# Side-chain swaps in an antibody Fv against an endonuclease

The target was an endonuclease, possibly a single domain of it: MPWMQFKPSPVPYVIQHKYKPDFKVSTLQPCGSTKNLLVEVKGYFQEASEASKYIWVREALPPDTELVFIFERPNTACHWLSKRKDGTKQSMAEWAERNGFRWFTLETFKESFPNE

The starting Fv, numbered sequentially along each chain: VH: EVKLHQSGAELVNPGASVKISCKAPGYSFSRAKMEWVKQRPGHGLEWIGEINNVRVYINYNEKFKDKATFTADTSSNTAYMQLSSLTSDDSAVYYCAKGILGYWGQGTTVTVSS VL: DIELTQSPSSMYASLGERVTITCKASQDIRDNVNWFQQKPGKSPKTLIYHDKNLYDGVPSRFSGSGSGQDYSLIISSLEFEDMGIYYCLQGASEELTFGGGTKLELK

Every structure and binding effect described here was computed, and none was measured.

## Light N32R

We began at light N32, which hydrogen-bonded to the backbone of target W80. Benchmarked against the running best, still the starting design, N32R ranked far lower for predicted binding. The mutant found no reliable pose. Arginine was probably too long for a spot so near the target's backbone.

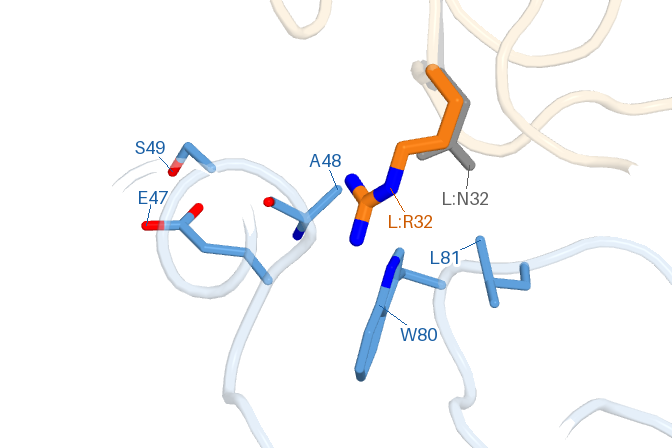
Light N32R laid onto the earlier pose, with the old side chain gray, the new one orange, and target residues including W80 and L81 blue. Dashes in these pictures mark polar contacts in a single prediction; the discussion ignores those that don't recur across predictions.

## Light N53D

Light N53 only grazed target S49. We logged N53D, and predicted affinity was roughly maintained. Aspartate grazed the same serine, while light Y49 lost its packing against target S52. So peripheral a position apparently tolerated a charge.

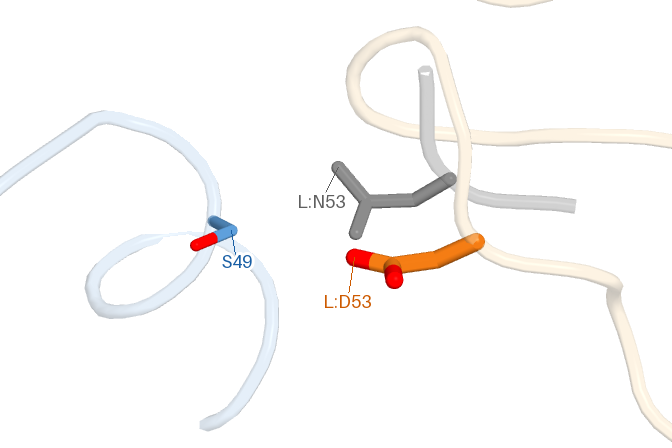
Light N53D with target S49.

## Heavy R31D

Heavy R31 hydrogen-bonded through its backbone to target R58. Relative to the running best, R31D seemed to strongly disfavor complex formation in the model. No dependable pose emerged. Aspartate can make the same backbone bond, so the side chain presumably mattered, perhaps because an acid sat poorly near target E59 and E66.

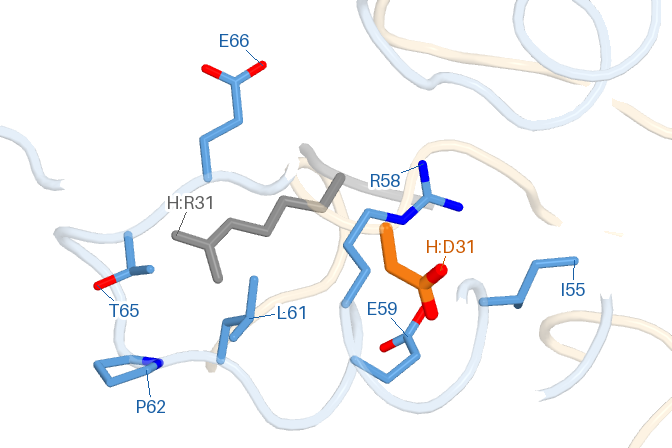
Heavy R31D laid onto the earlier pose, with target residues including R58, E59 and E66.

## Heavy R55Y, heavy Y57D and light Y55H

Heavy R55 formed a salt bridge with target E97 and bonded to the target's F101 backbone. Heavy Y57 rested on target R98, and light Y55 on target W56. Against the running best, the triple mutant ranked far lower for predicted binding. It had no trustworthy pose. Losing the aromatic packing may have hurt, but no swap could be blamed alone.

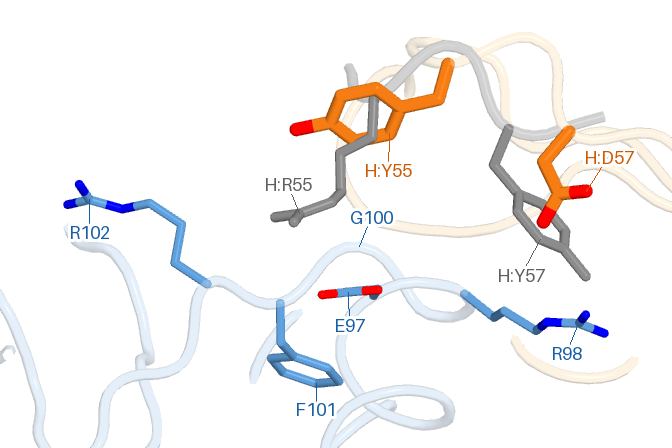
Heavy R55Y and Y57D with target residues including E97, R98 and F101.

## Heavy A32W, light R30D and light E94Y

Heavy A32 brushed target R58 and E59. Light R30 lay against target W80, near the similarly charged K89, and light E94 paired with target R84 and bonded to Q90. With all three swaps logged, predicted affinity worsened sharply. The complex could not be modelled with confidence. Crowding by tryptophan or the lost salt bridge could have contributed.

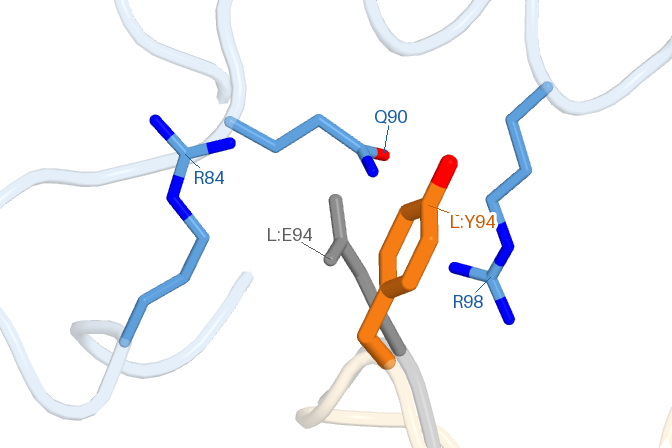
Light E94Y laid onto the earlier pose, with target R84, Q90 and R98.

## Light R30Y

Next, light R30 changed alone, at its spot beside target W80 and K89. Relative to the running best, R30Y seemed to favor the modelled complex, and it was carried forward. Tyrosine lay across target W80, L81 and S82, although light Y49 lost its packing against target S52. The neutral ring likely covered this loop better while relieving repulsion from the lysine.

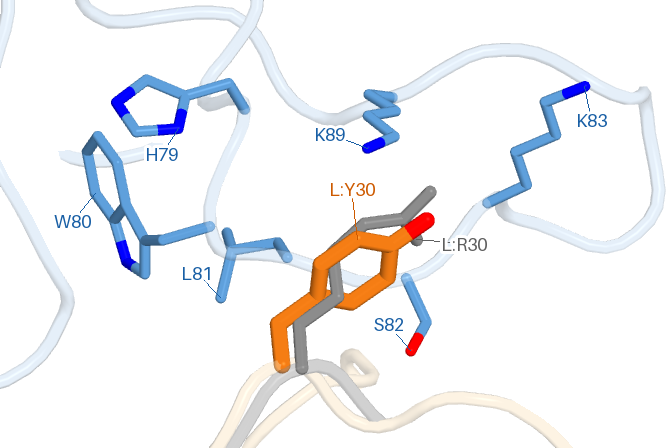
Light R30Y with target residues including W80, L81, S82 and K89.

## Heavy S28N, heavy N52V and light S93G

Heavy S28 hydrogen-bonded to target E59, heavy N52 bonded to the target's E97 backbone, and light S93 skimmed target R98. Benchmarked against the running best, this mutant ranked higher for predicted binding, and all three swaps stayed.

Heavy N28 brushed target P63 and T65, heavy V52 settled against target G100, and the light G93 backbone bonded to target R98. Heavy R31 shifted from target R58 toward a salt bridge with E66, also nearing the positive R102, while light E94 lost its bridge to target R84. The gain may have come from this wider rearrangement.

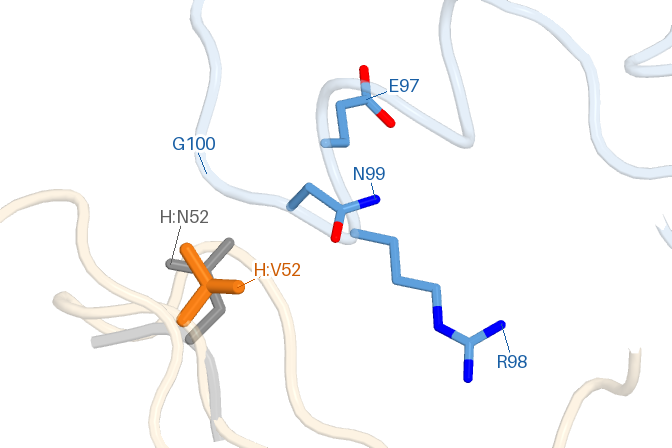
Heavy N52V with target E97, R98, N99 and G100.

## Heavy V54A, heavy G99A and light L96Y

Heavy V54 had no lasting contact, heavy G99 by now only grazed target W56 and E59, and light L96 brushed target R98. We logged the three swaps, and predicted affinity improved, giving a new running best.

Neither alanine held a contact, but light Y96 lay against target R98, and heavy Y57 gained packing with target E97. Aromatic rings suit arginine's flat, charged end, so the new tyrosine was a plausible contributor, though it was never tested alone.

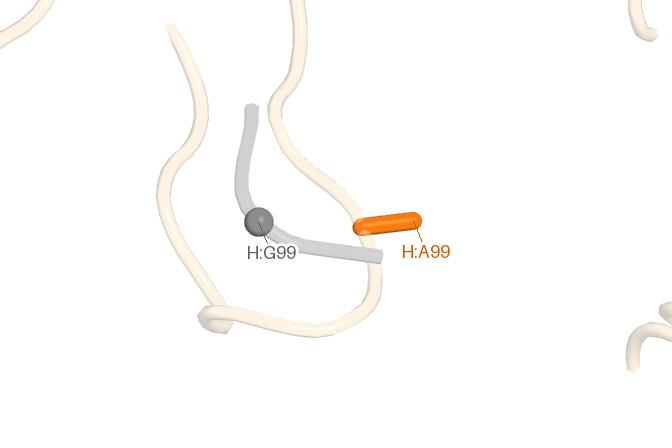
Heavy G99A, with the old binder laid onto the new pose and no target residue near enough to draw.

## Light N53D again

Light N53 now made no regular contact. Relative to the running best, N53D seemed to leave predicted complex formation about unaffected. Aspartate just reached target S49, probably too lightly to matter.

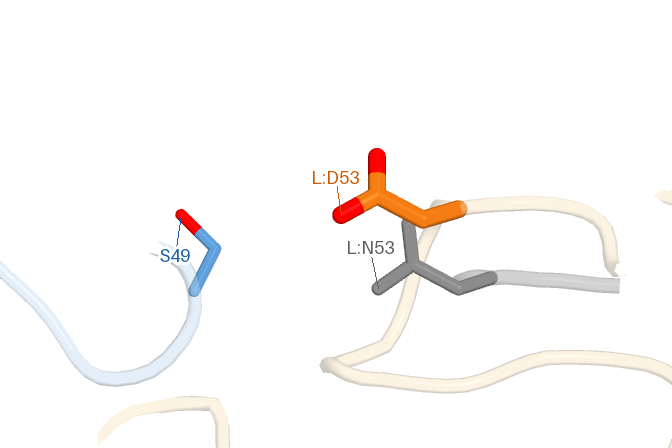
Light N53D beside target S49.

## Light G91S

Light G91 skimmed target L81. Against the running best, G91S ranked about equally for predicted binding. Serine kept that faint contact, and light H50 lost its packing against target S52. There was apparently room for a side chain but little to gain.

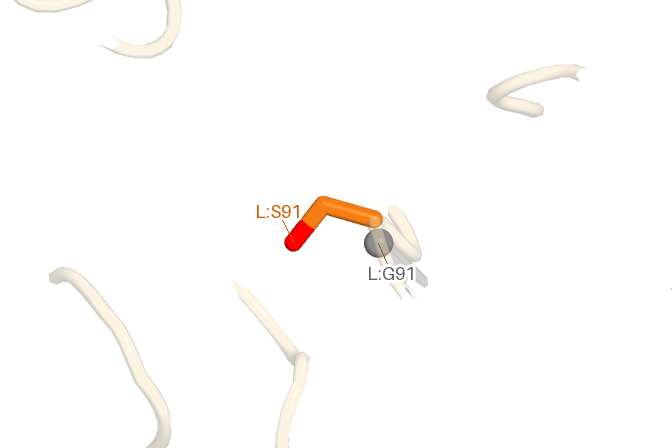
Light G91S, with no target residue near enough to draw.

## Heavy A32Y, heavy I100M and light I29F

Heavy A32 grazed target R58, heavy I100 rested on target I55, and light I29 brushed target W80 and S82. With these swaps logged, predicted affinity worsened.

Tyrosine met target R58, methionine covered target S52 and I55, and phenylalanine just touched target W80. However, heavy Y27 left target P63, and light D28 and Y30 lost their hydrogen bonds to target S82 and K89. The added bulk may have displaced useful neighbors.

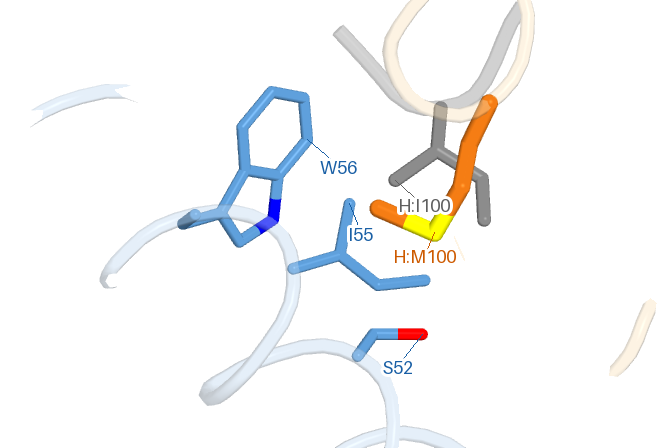
Heavy I100M with target S52, I55 and W56.

## Heavy R55N, light N53D and light A92S

Heavy R55 no longer held a contact, nor did light N53, while light A92 bonded backbone to backbone with target S82. Relative to the running best, the swaps seemed to leave the modelled complex about as favorable.

Only the serine engaged the target, keeping that bond and adding hydrogen bonding to S82. Heavy R31 gained packing with target G100 but lost its bond to R58, so the changes may have cancelled.

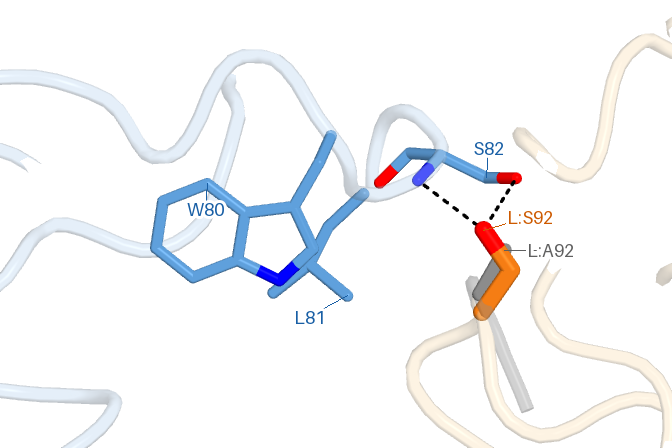
Light A92S with target W80, L81 and S82.

## Heavy N53P

Heavy N53 made no persistent contact. Benchmarked against the running best, N53P ranked far lower for predicted binding. No convincing pose remained. Lost contacts could not explain this, but proline restricts the backbone and may have distorted CDR-H2.

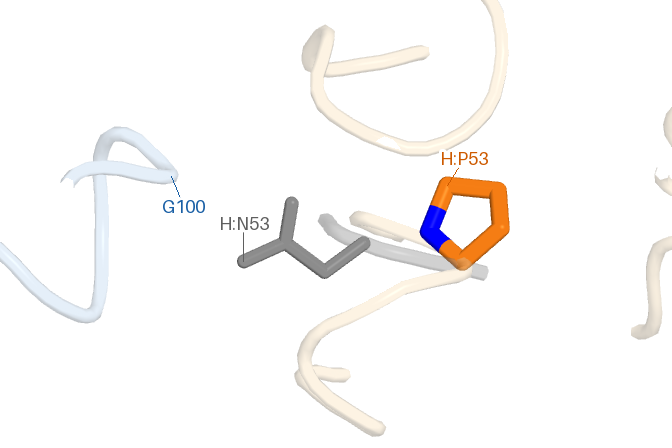
Heavy N53P laid onto the earlier pose, with target G100.

## Light Q27D

Light Q27 brushed target S82 and K83. We logged Q27D, and predicted affinity held about steady. Aspartate made no lasting contact, suggesting that the original touch was worth little.

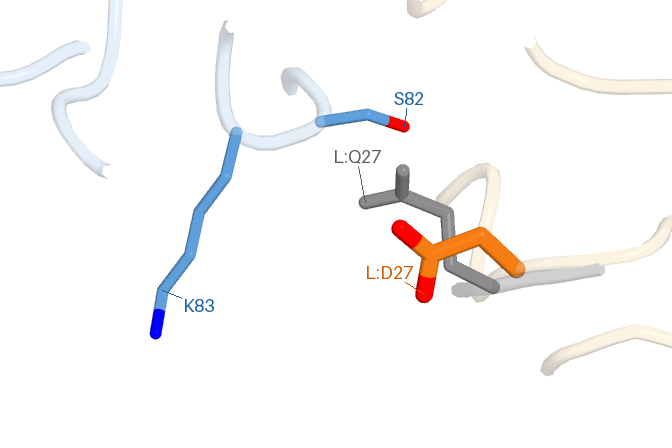
Light Q27D with target S82 and K83.

## Heavy R31K, heavy I100R and light E94V

Heavy R31 bonded to target R58 and lay against E66, and heavy I100 rested on target I55. Light E94 leaned on target R84, its backbone bonding to target R98. Relative to the running best, the swaps seemed to strongly disfavor the modelled complex.

Lysine only grazed target R58. Arginine still met target I55, while valine kept the glutamate's contacts and added target Q90. Light Y49 gained target W56, but heavy Y27 lost target P63. The weakened hold at heavy 31 and a charge against nonpolar target I55 were both suspects.

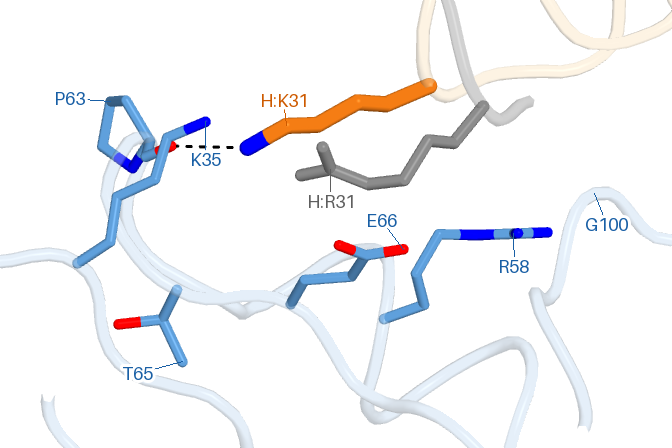
Heavy R31K with target residues including R58, P63 and E66.

## Heavy R31Q, heavy V52E and light Q27Y

Heavy R31 engaged target R58 and E66, heavy V52 sat against target G100, and light Q27 skimmed target S82 and K83. Against the running best, this mutant ranked far lower for predicted binding.

Glutamine and glutamate kept their predecessors' contacts, and tyrosine held none. But the pose moved, parting heavy Y57 from target E97 and breaking the bonds from light Y30 and G93 to target K89 and R98. Removing a positive charge and adding a negative one near target E66 and E97 may have driven the shift.

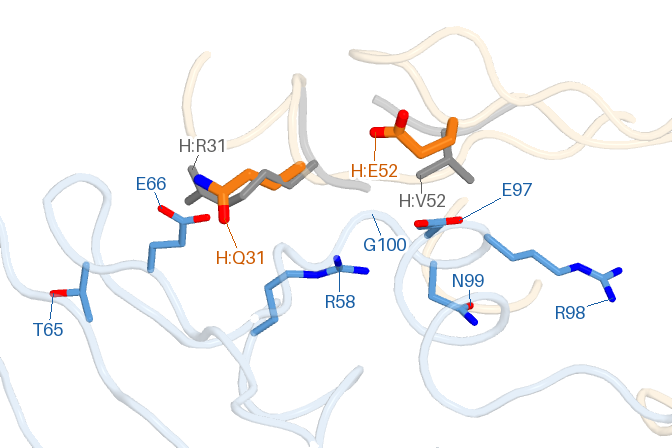
Heavy R31Q and V52E with target residues including R58, E66, E97 and G100.

## Heavy N53A, R55N and L101F

Heavy N53 and R55 lacked regular contacts, while heavy L101 rested on target W56 and E59. With the swaps logged, predicted affinity was roughly maintained.

Asparagine bonded to the target's E97 backbone, but alanine and phenylalanine held no contacts, and heavy E50 and Y57 lost packing with target R98 and E97, respectively. The contacts did not readily explain the tie. Tolerance of alanine at heavy 53 suggested that the earlier trouble there came from proline itself.

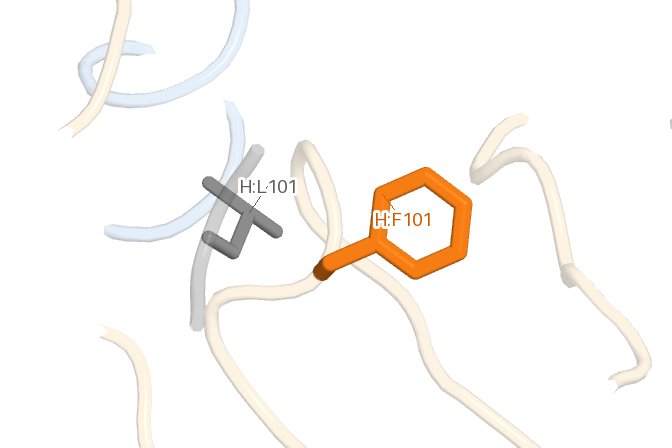
Heavy L101F, with the old binder laid onto the new pose and no target residue near enough to draw.

## Heavy A32P, light I29P and light G91E

Heavy A32 grazed target R58, light I29 brushed target W80 and S82, and light G91 skimmed target L81. Relative to the running best, the swaps seemed to leave predicted complex formation about unaffected.

The light-chain touches persisted, the heavy proline held no contact, and heavy Y27 and Y57 lost packing with target P63 and E97. These marginal positions apparently tolerated even proline or a charge.

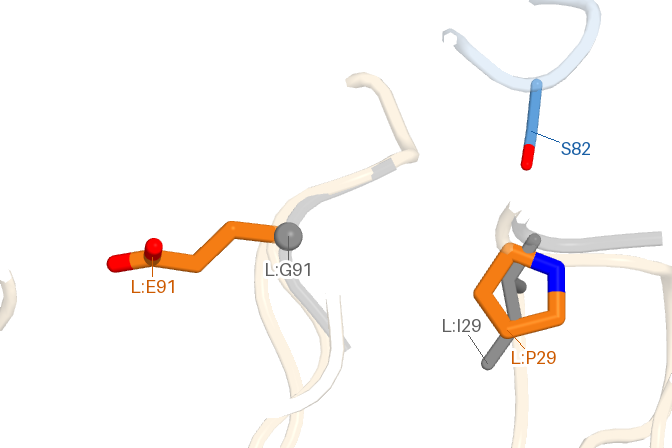
Light I29P and G91E with target S82.

## The resulting design

The best design carried heavy S28N, N52V, V54A and G99A with light R30Y, S93G and L96Y. Its predicted binding ranked far above the start, with moderate confidence in the interface.

Its sequence was: VH: EVKLHQSGAELVNPGASVKISCKAPGYNFSRAKMEWVKQRPGHGLEWIGEIVNARVYINYNEKFKDKATFTADTSSNTAYMQLSSLTSDDSAVYYCAKAILGYWGQGTTVTVSS VL: DIELTQSPSSMYASLGERVTITCKASQDIYDNVNWFQQKPGKSPKTLIYHDKNLYDGVPSRFSGSGSGQDYSLIISSLEFEDMGIYYCLQGAGEEYTFGGGTKLELK

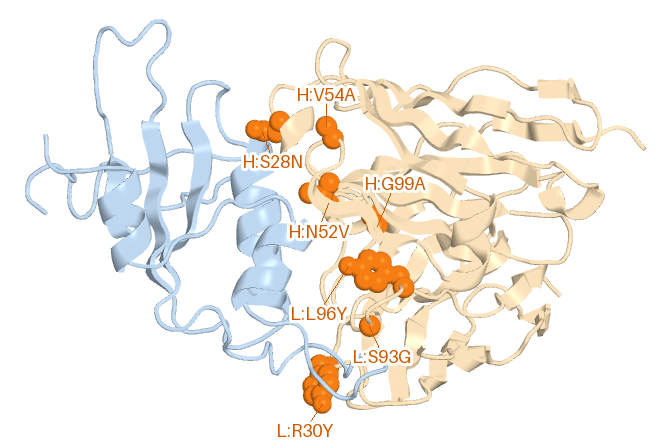
The final complex, with the target pale blue, the binder pale orange and the changed side chains as orange spheres.

## What the predictions favored for this target

Along the target's W80 to S82 loop, the predictions favored tyrosine at light 30, the only gain traced to a single swap. Beside it sat a compact asparagine at light 32 and backbone bonds from light 28 and 92.

Around target R98, the favored design placed tyrosines at heavy 57 and light 96, an acid at heavy 50 and backbone bonds from light 93 and 94, with heavy V52 against target G100. Along the target helix bearing I55, W56 and E59, it used nonpolar heavy I100, aromatic light Y55 and a salt bridge from heavy K98. Arginine was preferred at heavy 31, near target R58 and E66: every mutant replacing it fared far worse, though only aspartate was tried alone.

The predictions argued against arginine at light 32, an acid at heavy 31 and proline at heavy 53. Large rings at heavy 32 were also suspect, though tested only alongside other swaps. Fringe positions such as light 53 and 91 accepted changes but offered no predicted gain.